The starting design is a 122-residue nanobody that lays its CDR3 loop along a strand and against a helix of its target, alanine--tRNA ligase from Acinetobacter baumannii.

Target sequence: MIVLAGVEGDKVSLLASVASQYTANLKAGDIIKHLATELGGKGGGKPDLAQGGAPLNEKFGQVMAALPAWLEQK

Starting design: QVQLVESGGGLVQAGGSLRLSCAASGSISNIYRMGWYRQAPGKQRELVAVIYNDGSTKYADSVEGRSTISSDNAKNTVYLQLSSLKPEDTAVYYCNALLVSRGRFFLMAQYWGQGTQVTVSS

Predicted starting complex, target first:
């Protein structure tokens, strides 16, 4: 599983990839939907590959810092 | 890229003990946590124990009091000591590593080992 978040100007780009053998437990689309929802953006995709975007706001650092803990609950 | 290699699994009688090892190699500079999951036949994969980069630990209720996770940072290796083993501990045990990097962009990557079989006979 890989999650990337990049900031360019006032926007955040999101990408998630999950190897197909692990998608039953964790879907890339669910990761991106979670992040996009928390950041006020949109995104989604397939179980093995998803992308999204959001505006950059003050919550970015806190949302990304919480991602490891969110994964542990899944 | 990170490779995780498990060892120490095998057949053991109920009440016995095993020590599992997981050696990490490759681009390992940003390990946030390492740990162990297990999957018994017909069941979902479940957390067993994790150790974080600050030394703190977390255990599943099913193994708390019967397991100890530790690390040897000089060897990039984590260990899981299992004791008072029960037949329900029979599973494939997988090493897992989570890496987190914050530079020009946020990067989080999760890696799995191939697993080591633990079989506990009654």
């Amino acid at each position: 599983m890989i999650v990337l978040a990049g900031v360019e100007g006032d926007k955040v780009s999101l990408l998630a990839s999950v190897a197909s053998q692990y998608t039953a437990n964790l879907k890339a689309g669910d990761i991106i939907k979670h992040l996009a929802t928390e950041l006020g953006g949109k995104g989604g995709g397939k179980p093995d590959l998803a992308q999204g975007g959001a505006p950059l706001n003050e919550k970015f650092g806190q949302v990304m810092a919480a991602l490891p803990a969110w994964l542990e609950q899944k | 890229q990170v490779q995780l290699v498990e060892s120490g699994g095998g057949l053991v009688q109920a009440g016995g003990s095993l020590r599992l090892s997981c050696a990490a190699s490759g681009s390992i500079s940003n390990i946030y946590r390492m740990g162990w999951y297990r999957q018994a036949p017909g069941k979902q994969r479940e957390l067993v124990a994790v150790i974080y980069n600050d030394g703190s630990t977390k255990y599943a209720d099913s193994v708390e009091g019967r397991s100890t996770i530790s690390s040897d940072n000089a060897k990039n290796t984590v260990y899981l000591q299992l004791s008072s083993l029960k037949p329900e501990d029979t599973a494939v045990y997988y090493c897992n590593a989570l890496l987190v990097s914050r530079g020009r962009f946020f990067l989080m990557a999760q890696y799995w080992g191939q697993g080591t079989q633990v079989t506990v006979s009654s």

All structures here, and all verdicts on whether binding rises, falls or holds, are computed rather than measured. Numbering is sequential along each chain, not by an antibody scheme.

In CDR3, Phe106, Met108 and Gln110 form backbone hydrogen bonds with target Ala5, Val3 and Met1, respectively. The binder's Arg33, Tyr52 and Lys58 gather around Glu72 on the target helix. Each candidate makes replacements in the parent, the best binder so far.

Is the alanine 109 to threonine candidate a stronger or weaker binder than the parent?

Prediction: Neither; it is about on par, so the parent stays. Both side chains only graze target Met1 and Ile2, and the added hydroxyl finds no steady partner there.

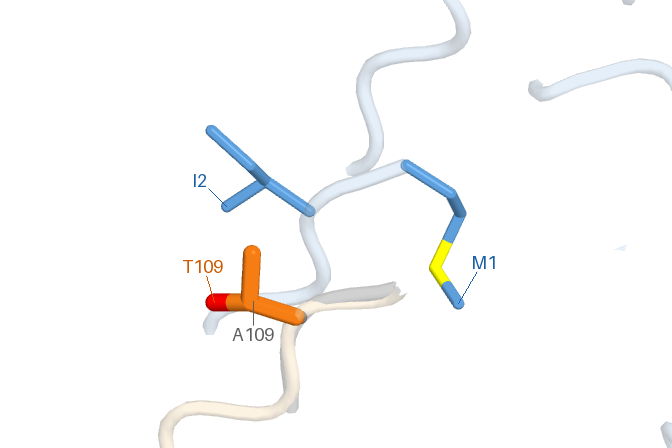
Alanine 109 (gray, old) to threonine (orange, new), beside target Met1 and Ile2 (blue). Each close-up shows one of several predicted models, with close polar atoms joined by dashes; the description keeps to bonds found in a majority of the models.

Can phenylalanine 105 to isoleucine be regarded as beneficial for engaging the target?

Prediction: No, it is inconsequential and is not kept. The CDR3 ring rests on target Leu4, whereas isoleucine merely brushes Leu4 and Ala5, suggesting that this packing contributes little.

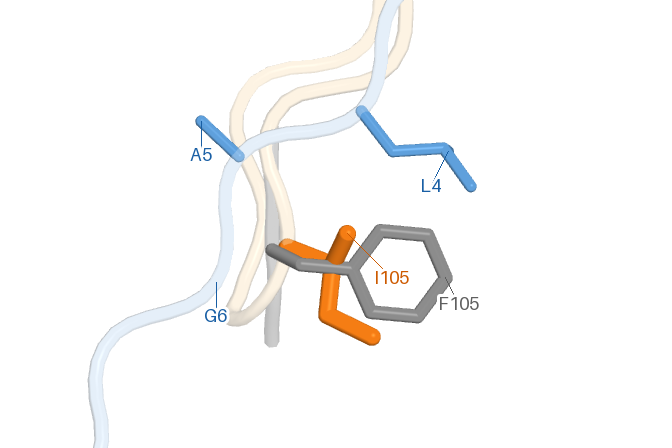
Phenylalanine 105 to isoleucine, with target Leu4, Ala5 and Gly6.

Imagine the parent with tyrosine 52 to arginine, phenylalanine 105 to isoleucine and methionine 108 to tyrosine. How would its affinity compare?

Prediction: Higher, and this becomes the parent. In CDR2, Arg52 forms a salt bridge with target Glu72 where tyrosine offered a hydrogen bond and packing. Tyr108 keeps the backbone bond to target Val3 and gives up Met1 and Leu71, but lies against Met64 and hydrogen-bonds to its backbone. Ile105 rests on target Leu4. Binder Arg33 and Tyr37 also gain hydrogen bonds to the helix backbone. Charge pairing and the new hydroxyl are both plausible causes, but neither is isolated.

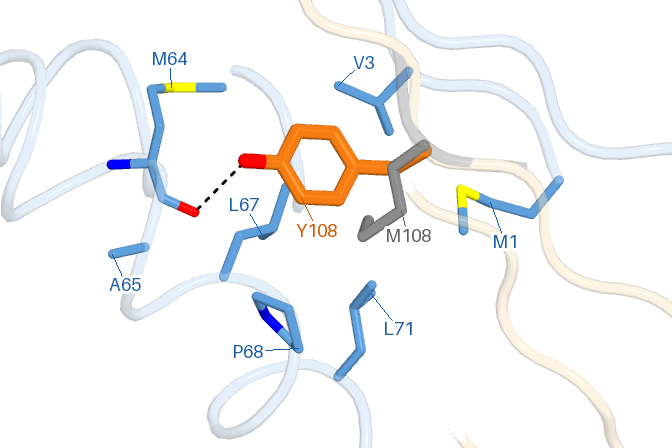
Methionine 108 to tyrosine, with target Val3, Met64, Leu67 and Pro68.

Which way does affinity move with tyrosine 32 to leucine, lysine 58 to leucine and isoleucine 105 to leucine?

Prediction: Downward, so the parent stays. Position 32 in CDR1 still meets target Pro68, and position 58 in CDR2 only skims Glu72 either way. Leu105 loosens against target Leu4, and framework Tyr37 loses its bond to the target's Glu72 backbone. No single replacement can be blamed.

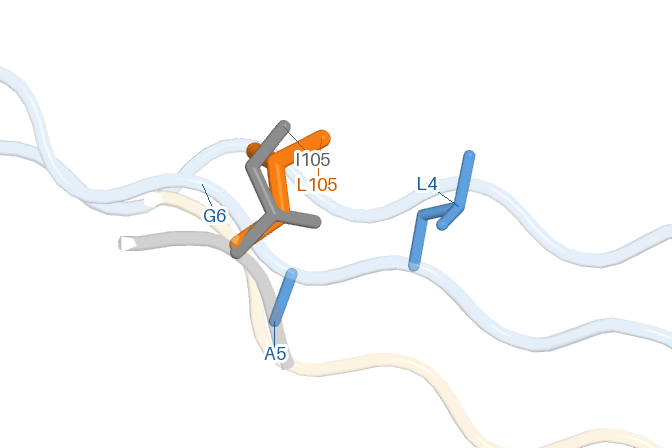
Isoleucine 105 to leucine, with target Leu4, Ala5 and Gly6.

Does leucine 107 to methionine make a stronger or weaker binder?

Prediction: Neither, and leucine stays. Both hydrophobic side chains reach from CDR3 to target Leu4 and appear interchangeable.

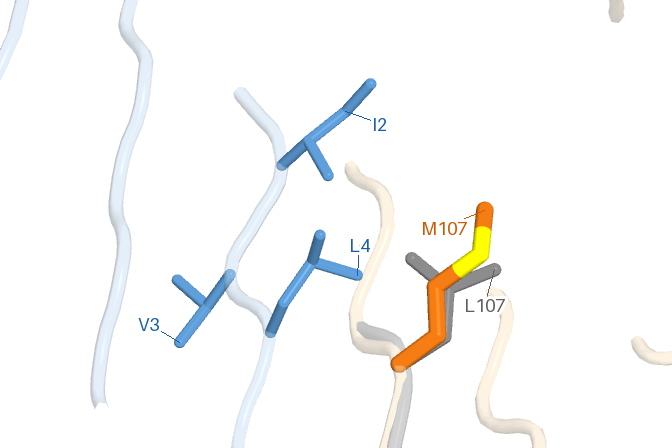
Leucine 107 to methionine, with target Ile2, Val3 and Leu4.

Are arginine 52 to aspartate, leucine 107 to glycine and alanine 109 to tyrosine jointly beneficial?

Prediction: No, they are highly detrimental and are dropped. Asp52 loses the salt bridge to target Glu72, whose like charge may repel it. Gly107 has no side chain to cover target Leu4 and may make the loop floppier. Tyr109 gains contact with target Ile2 and Leu4, but its own effect cannot be separated.

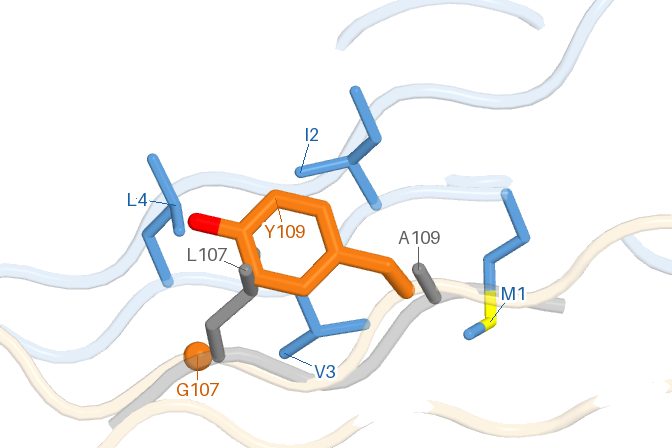
Alanine 109 to tyrosine and leucine 107 to glycine, with target Met1 through Leu4.

Suppose a candidate differs only by tyrosine 32 to asparagine and tyrosine 108 to methionine. How would its affinity compare?

Prediction: Lower, leaving the parent in place. Asn32 hardly reaches target Pro68, and Met108 loses the packing on target Val3 and Met64 along with the hydrogen bond to Met64. Binder Phe106 also shifts from target Phe60 to Ala5. Either replacement could be responsible.

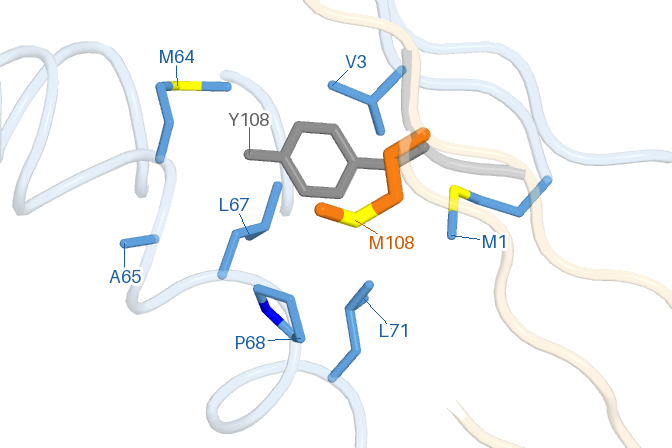
Tyrosine 108 to methionine, with target Val3, Met64, Leu67 and Pro68.

In which direction does glutamine 110 to arginine move affinity?

Prediction: Upward, and the replacement is carried forward. Arg110 retains the backbone bond and packing with target Met1 while adding hydrogen bonds to the backbones of Leu71 and Lys74. A long, positive side chain probably suits the exposed carbonyl oxygens where the target helix ends.

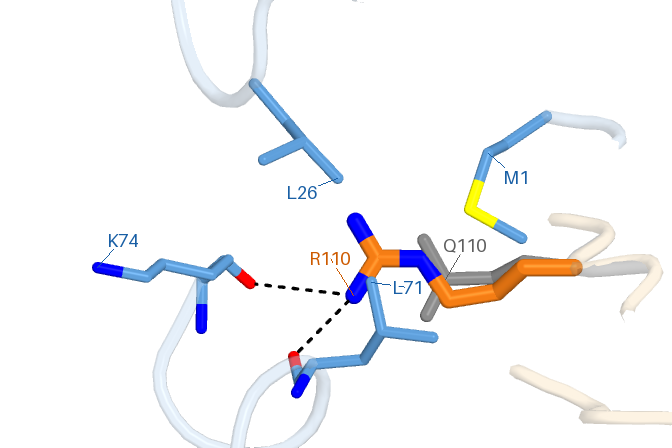
Glutamine 110 to arginine, with target Met1, Leu26, Leu71 and Lys74.

With tyrosine 32 to aspartate and alanine 109 to glutamine, is the binder stronger or weaker?

Prediction: Stronger, and both enter the parent. The contacts do not readily explain why. Asp32 largely lets go of target Pro68, and Gln109 only grazes Met1 and Ile2. Binder Leu98 gains packing on target Leu71, but losses include Arg33's hydrogen bond to Pro68 and a salt bridge from Lys58 to Glu72.

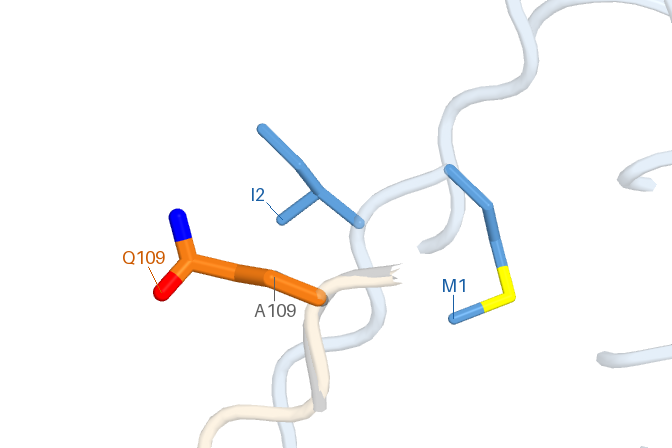
Alanine 109 to glutamine, with target Met1 and Ile2.

Do phenylalanine 106 to glutamine and tyrosine 108 to lysine benefit target engagement?

Prediction: No, they are severely detrimental and are discarded. The binder adopts a different pose, with position 106 pairing with the backbone of target Met1 and Val3 instead of Ala5, and Lys108 with Val3 and Ala5. The rings' contacts with the target helix vanish, suggesting that hydrophobic packing holds the strands in register.

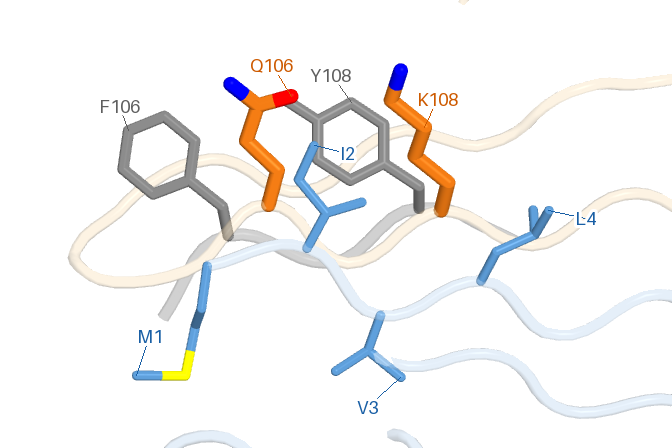
Phenylalanine 106 to glutamine and tyrosine 108 to lysine, with target Met1 through Leu4 and the old binder laid onto the new pose.

Imagine changing only arginine 33 to leucine. How would affinity compare?

Prediction: Far lower, so arginine stays. Leucine in this CDR1 position still touches target Glu72, but loses the salt bridge and the contact with Pro68. Nonpolar contact seems a poor substitute for pairing with the carboxylate.

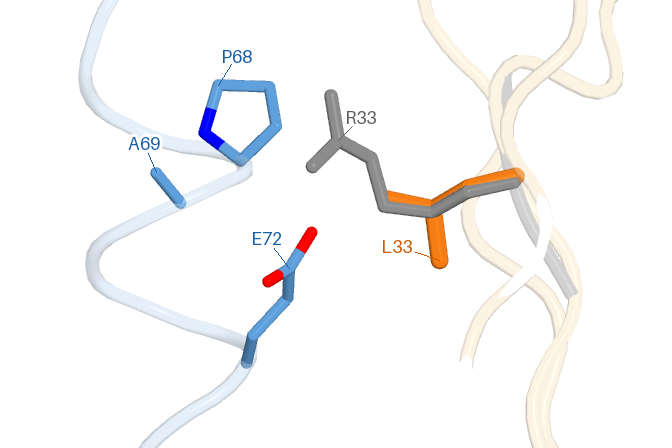
Arginine 33 to leucine, with target Pro68, Ala69 and Glu72.

Where does affinity go with arginine 33 to lysine, phenylalanine 106 to methionine and leucine 107 to isoleucine?

Prediction: Sharply downward, and none is kept. Although each replacement looks conservative, the pose changes. Lys33 has no stable target contact, Met106 leaves the helix and pairs with target Met1 and Val3, and Ile107 moves from target Leu4 to Leu67 and Pro68. Preserving charge and hydrophobicity is apparently not enough.

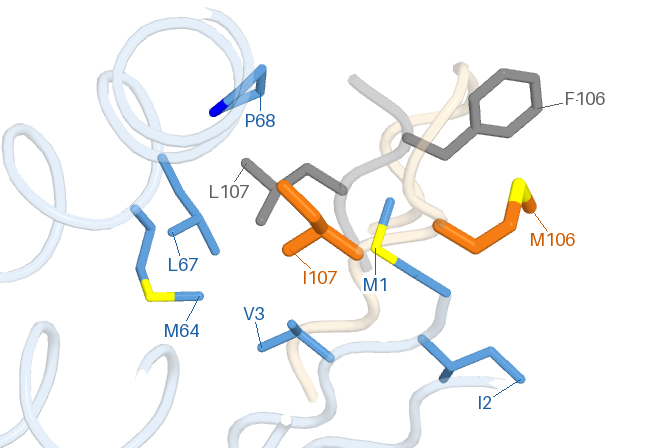
Phenylalanine 106 to methionine and leucine 107 to isoleucine, with target Met1, Val3, Leu67 and Pro68 and the old binder laid onto the new pose.

Do aspartate 32 to leucine and phenylalanine 106 to tyrosine give a stronger or weaker binder?

Prediction: Much weaker, so the parent stands. The contacts leave this unexplained: Leu32 restores packing on target Pro68, and Tyr106 retains target Ala5, Phe60 and Met64. Burying a hydroxyl among nonpolar residues could be costly, but losing the aspartate may also matter.

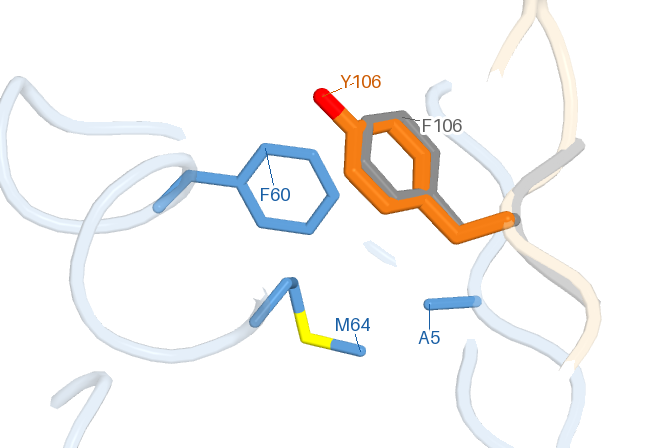
Phenylalanine 106 to tyrosine, with target Ala5, Phe60 and Met64.

Can tyrosine 108 to isoleucine be counted as beneficial?

Prediction: No, it is detrimental, and tyrosine stays. Isoleucine keeps the backbone pairing and contact with target Leu67 and Pro68, but loses packing on Val3 and both interactions with Met64. Binder Phe106 also loses target Phe60. As with methionine, hydrophobicity alone seems unable to replace tyrosine's reach and hydroxyl.

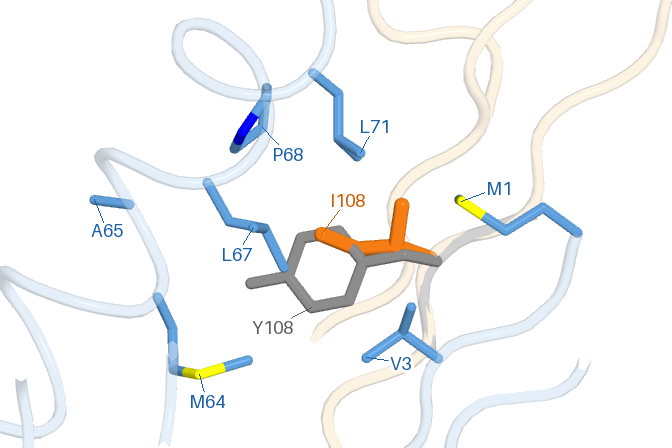
Tyrosine 108 to isoleucine, with target Val3, Met64, Leu67 and Pro68.

Picture the parent with just leucine 107 to glutamate. How would its affinity compare?

Prediction: Roughly unchanged, and the parent is retained. Glutamate still lies against target Leu4. Side chains alternate faces along a strand, so this one probably points away from the helix, leaving its charge in water.

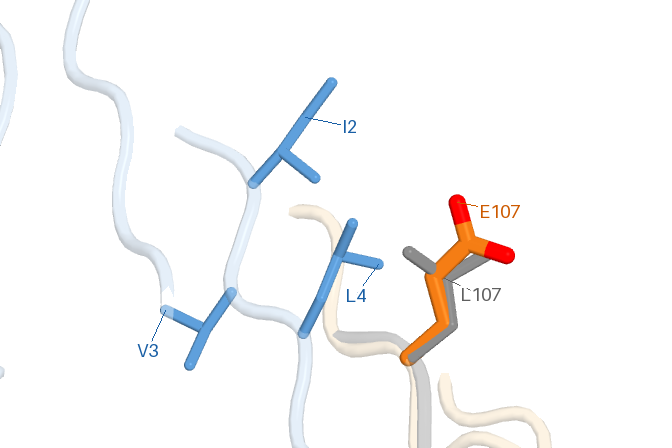
Leucine 107 to glutamate, with target Ile2, Val3 and Leu4.

Which way does arginine 110 to tryptophan move affinity?

Prediction: Steeply downward, so arginine stays. Tryptophan keeps the backbone bond to target Met1 and touches Met1, Leu26, Leu71 and Lys74, but forfeits the hydrogen bonds to the last two. The helix end appears to prefer a charged hydrogen-bond donor over bulk.

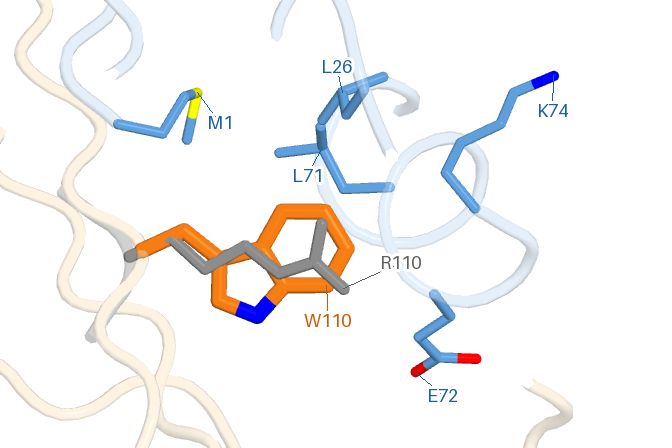
Arginine 110 to tryptophan, with target Met1, Leu26, Leu71 and Lys74.

The best design overall carries Asp32, Arg52, Ile105, Tyr108, Gln109 and Arg110. It is predicted to bind far better than the start, with a confidently modelled interface.

Final design: QVQLVESGGGLVQAGGSLRLSCAASGSISNIDRMGWYRQAPGKQRELVAVIRNDGSTKYADSVEGRSTISSDNAKNTVYLQLSSLKPEDTAVYYCNALLVSRGRIFLYQRYWGQGTQVTVSS

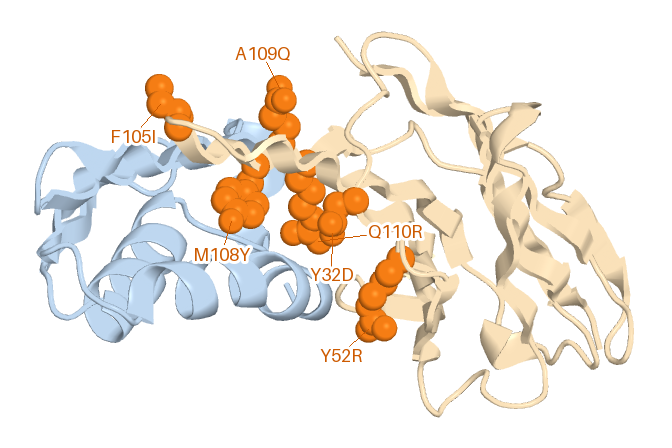
The final complex, with the target pale blue, the binder pale orange and side chains that differ from the start as orange spheres.

For this target, the predictions favor a CDR3 that pairs its backbone with target Met1, Val3 and Ala5 while gripping the helix with its side chains. That means phenylalanine at 106 against target Phe60 and Met64, tyrosine at 108 reaching the Met64 backbone, and arginine at 110 bonding to the helix end. They also favor arginines at binder positions 33 and 52 beside target Glu72, with the clearer evidence for 33.

Binder positions 105, 107 and 109 tolerate the single replacements tried, while Asp32 and Gln109 are favored only as a pair. The predictions argue against trading the polar bonds at 33, 108 or 110 for hydrophobic contact and, less certainly, against altering Phe106, which is only ever replaced alongside other residues.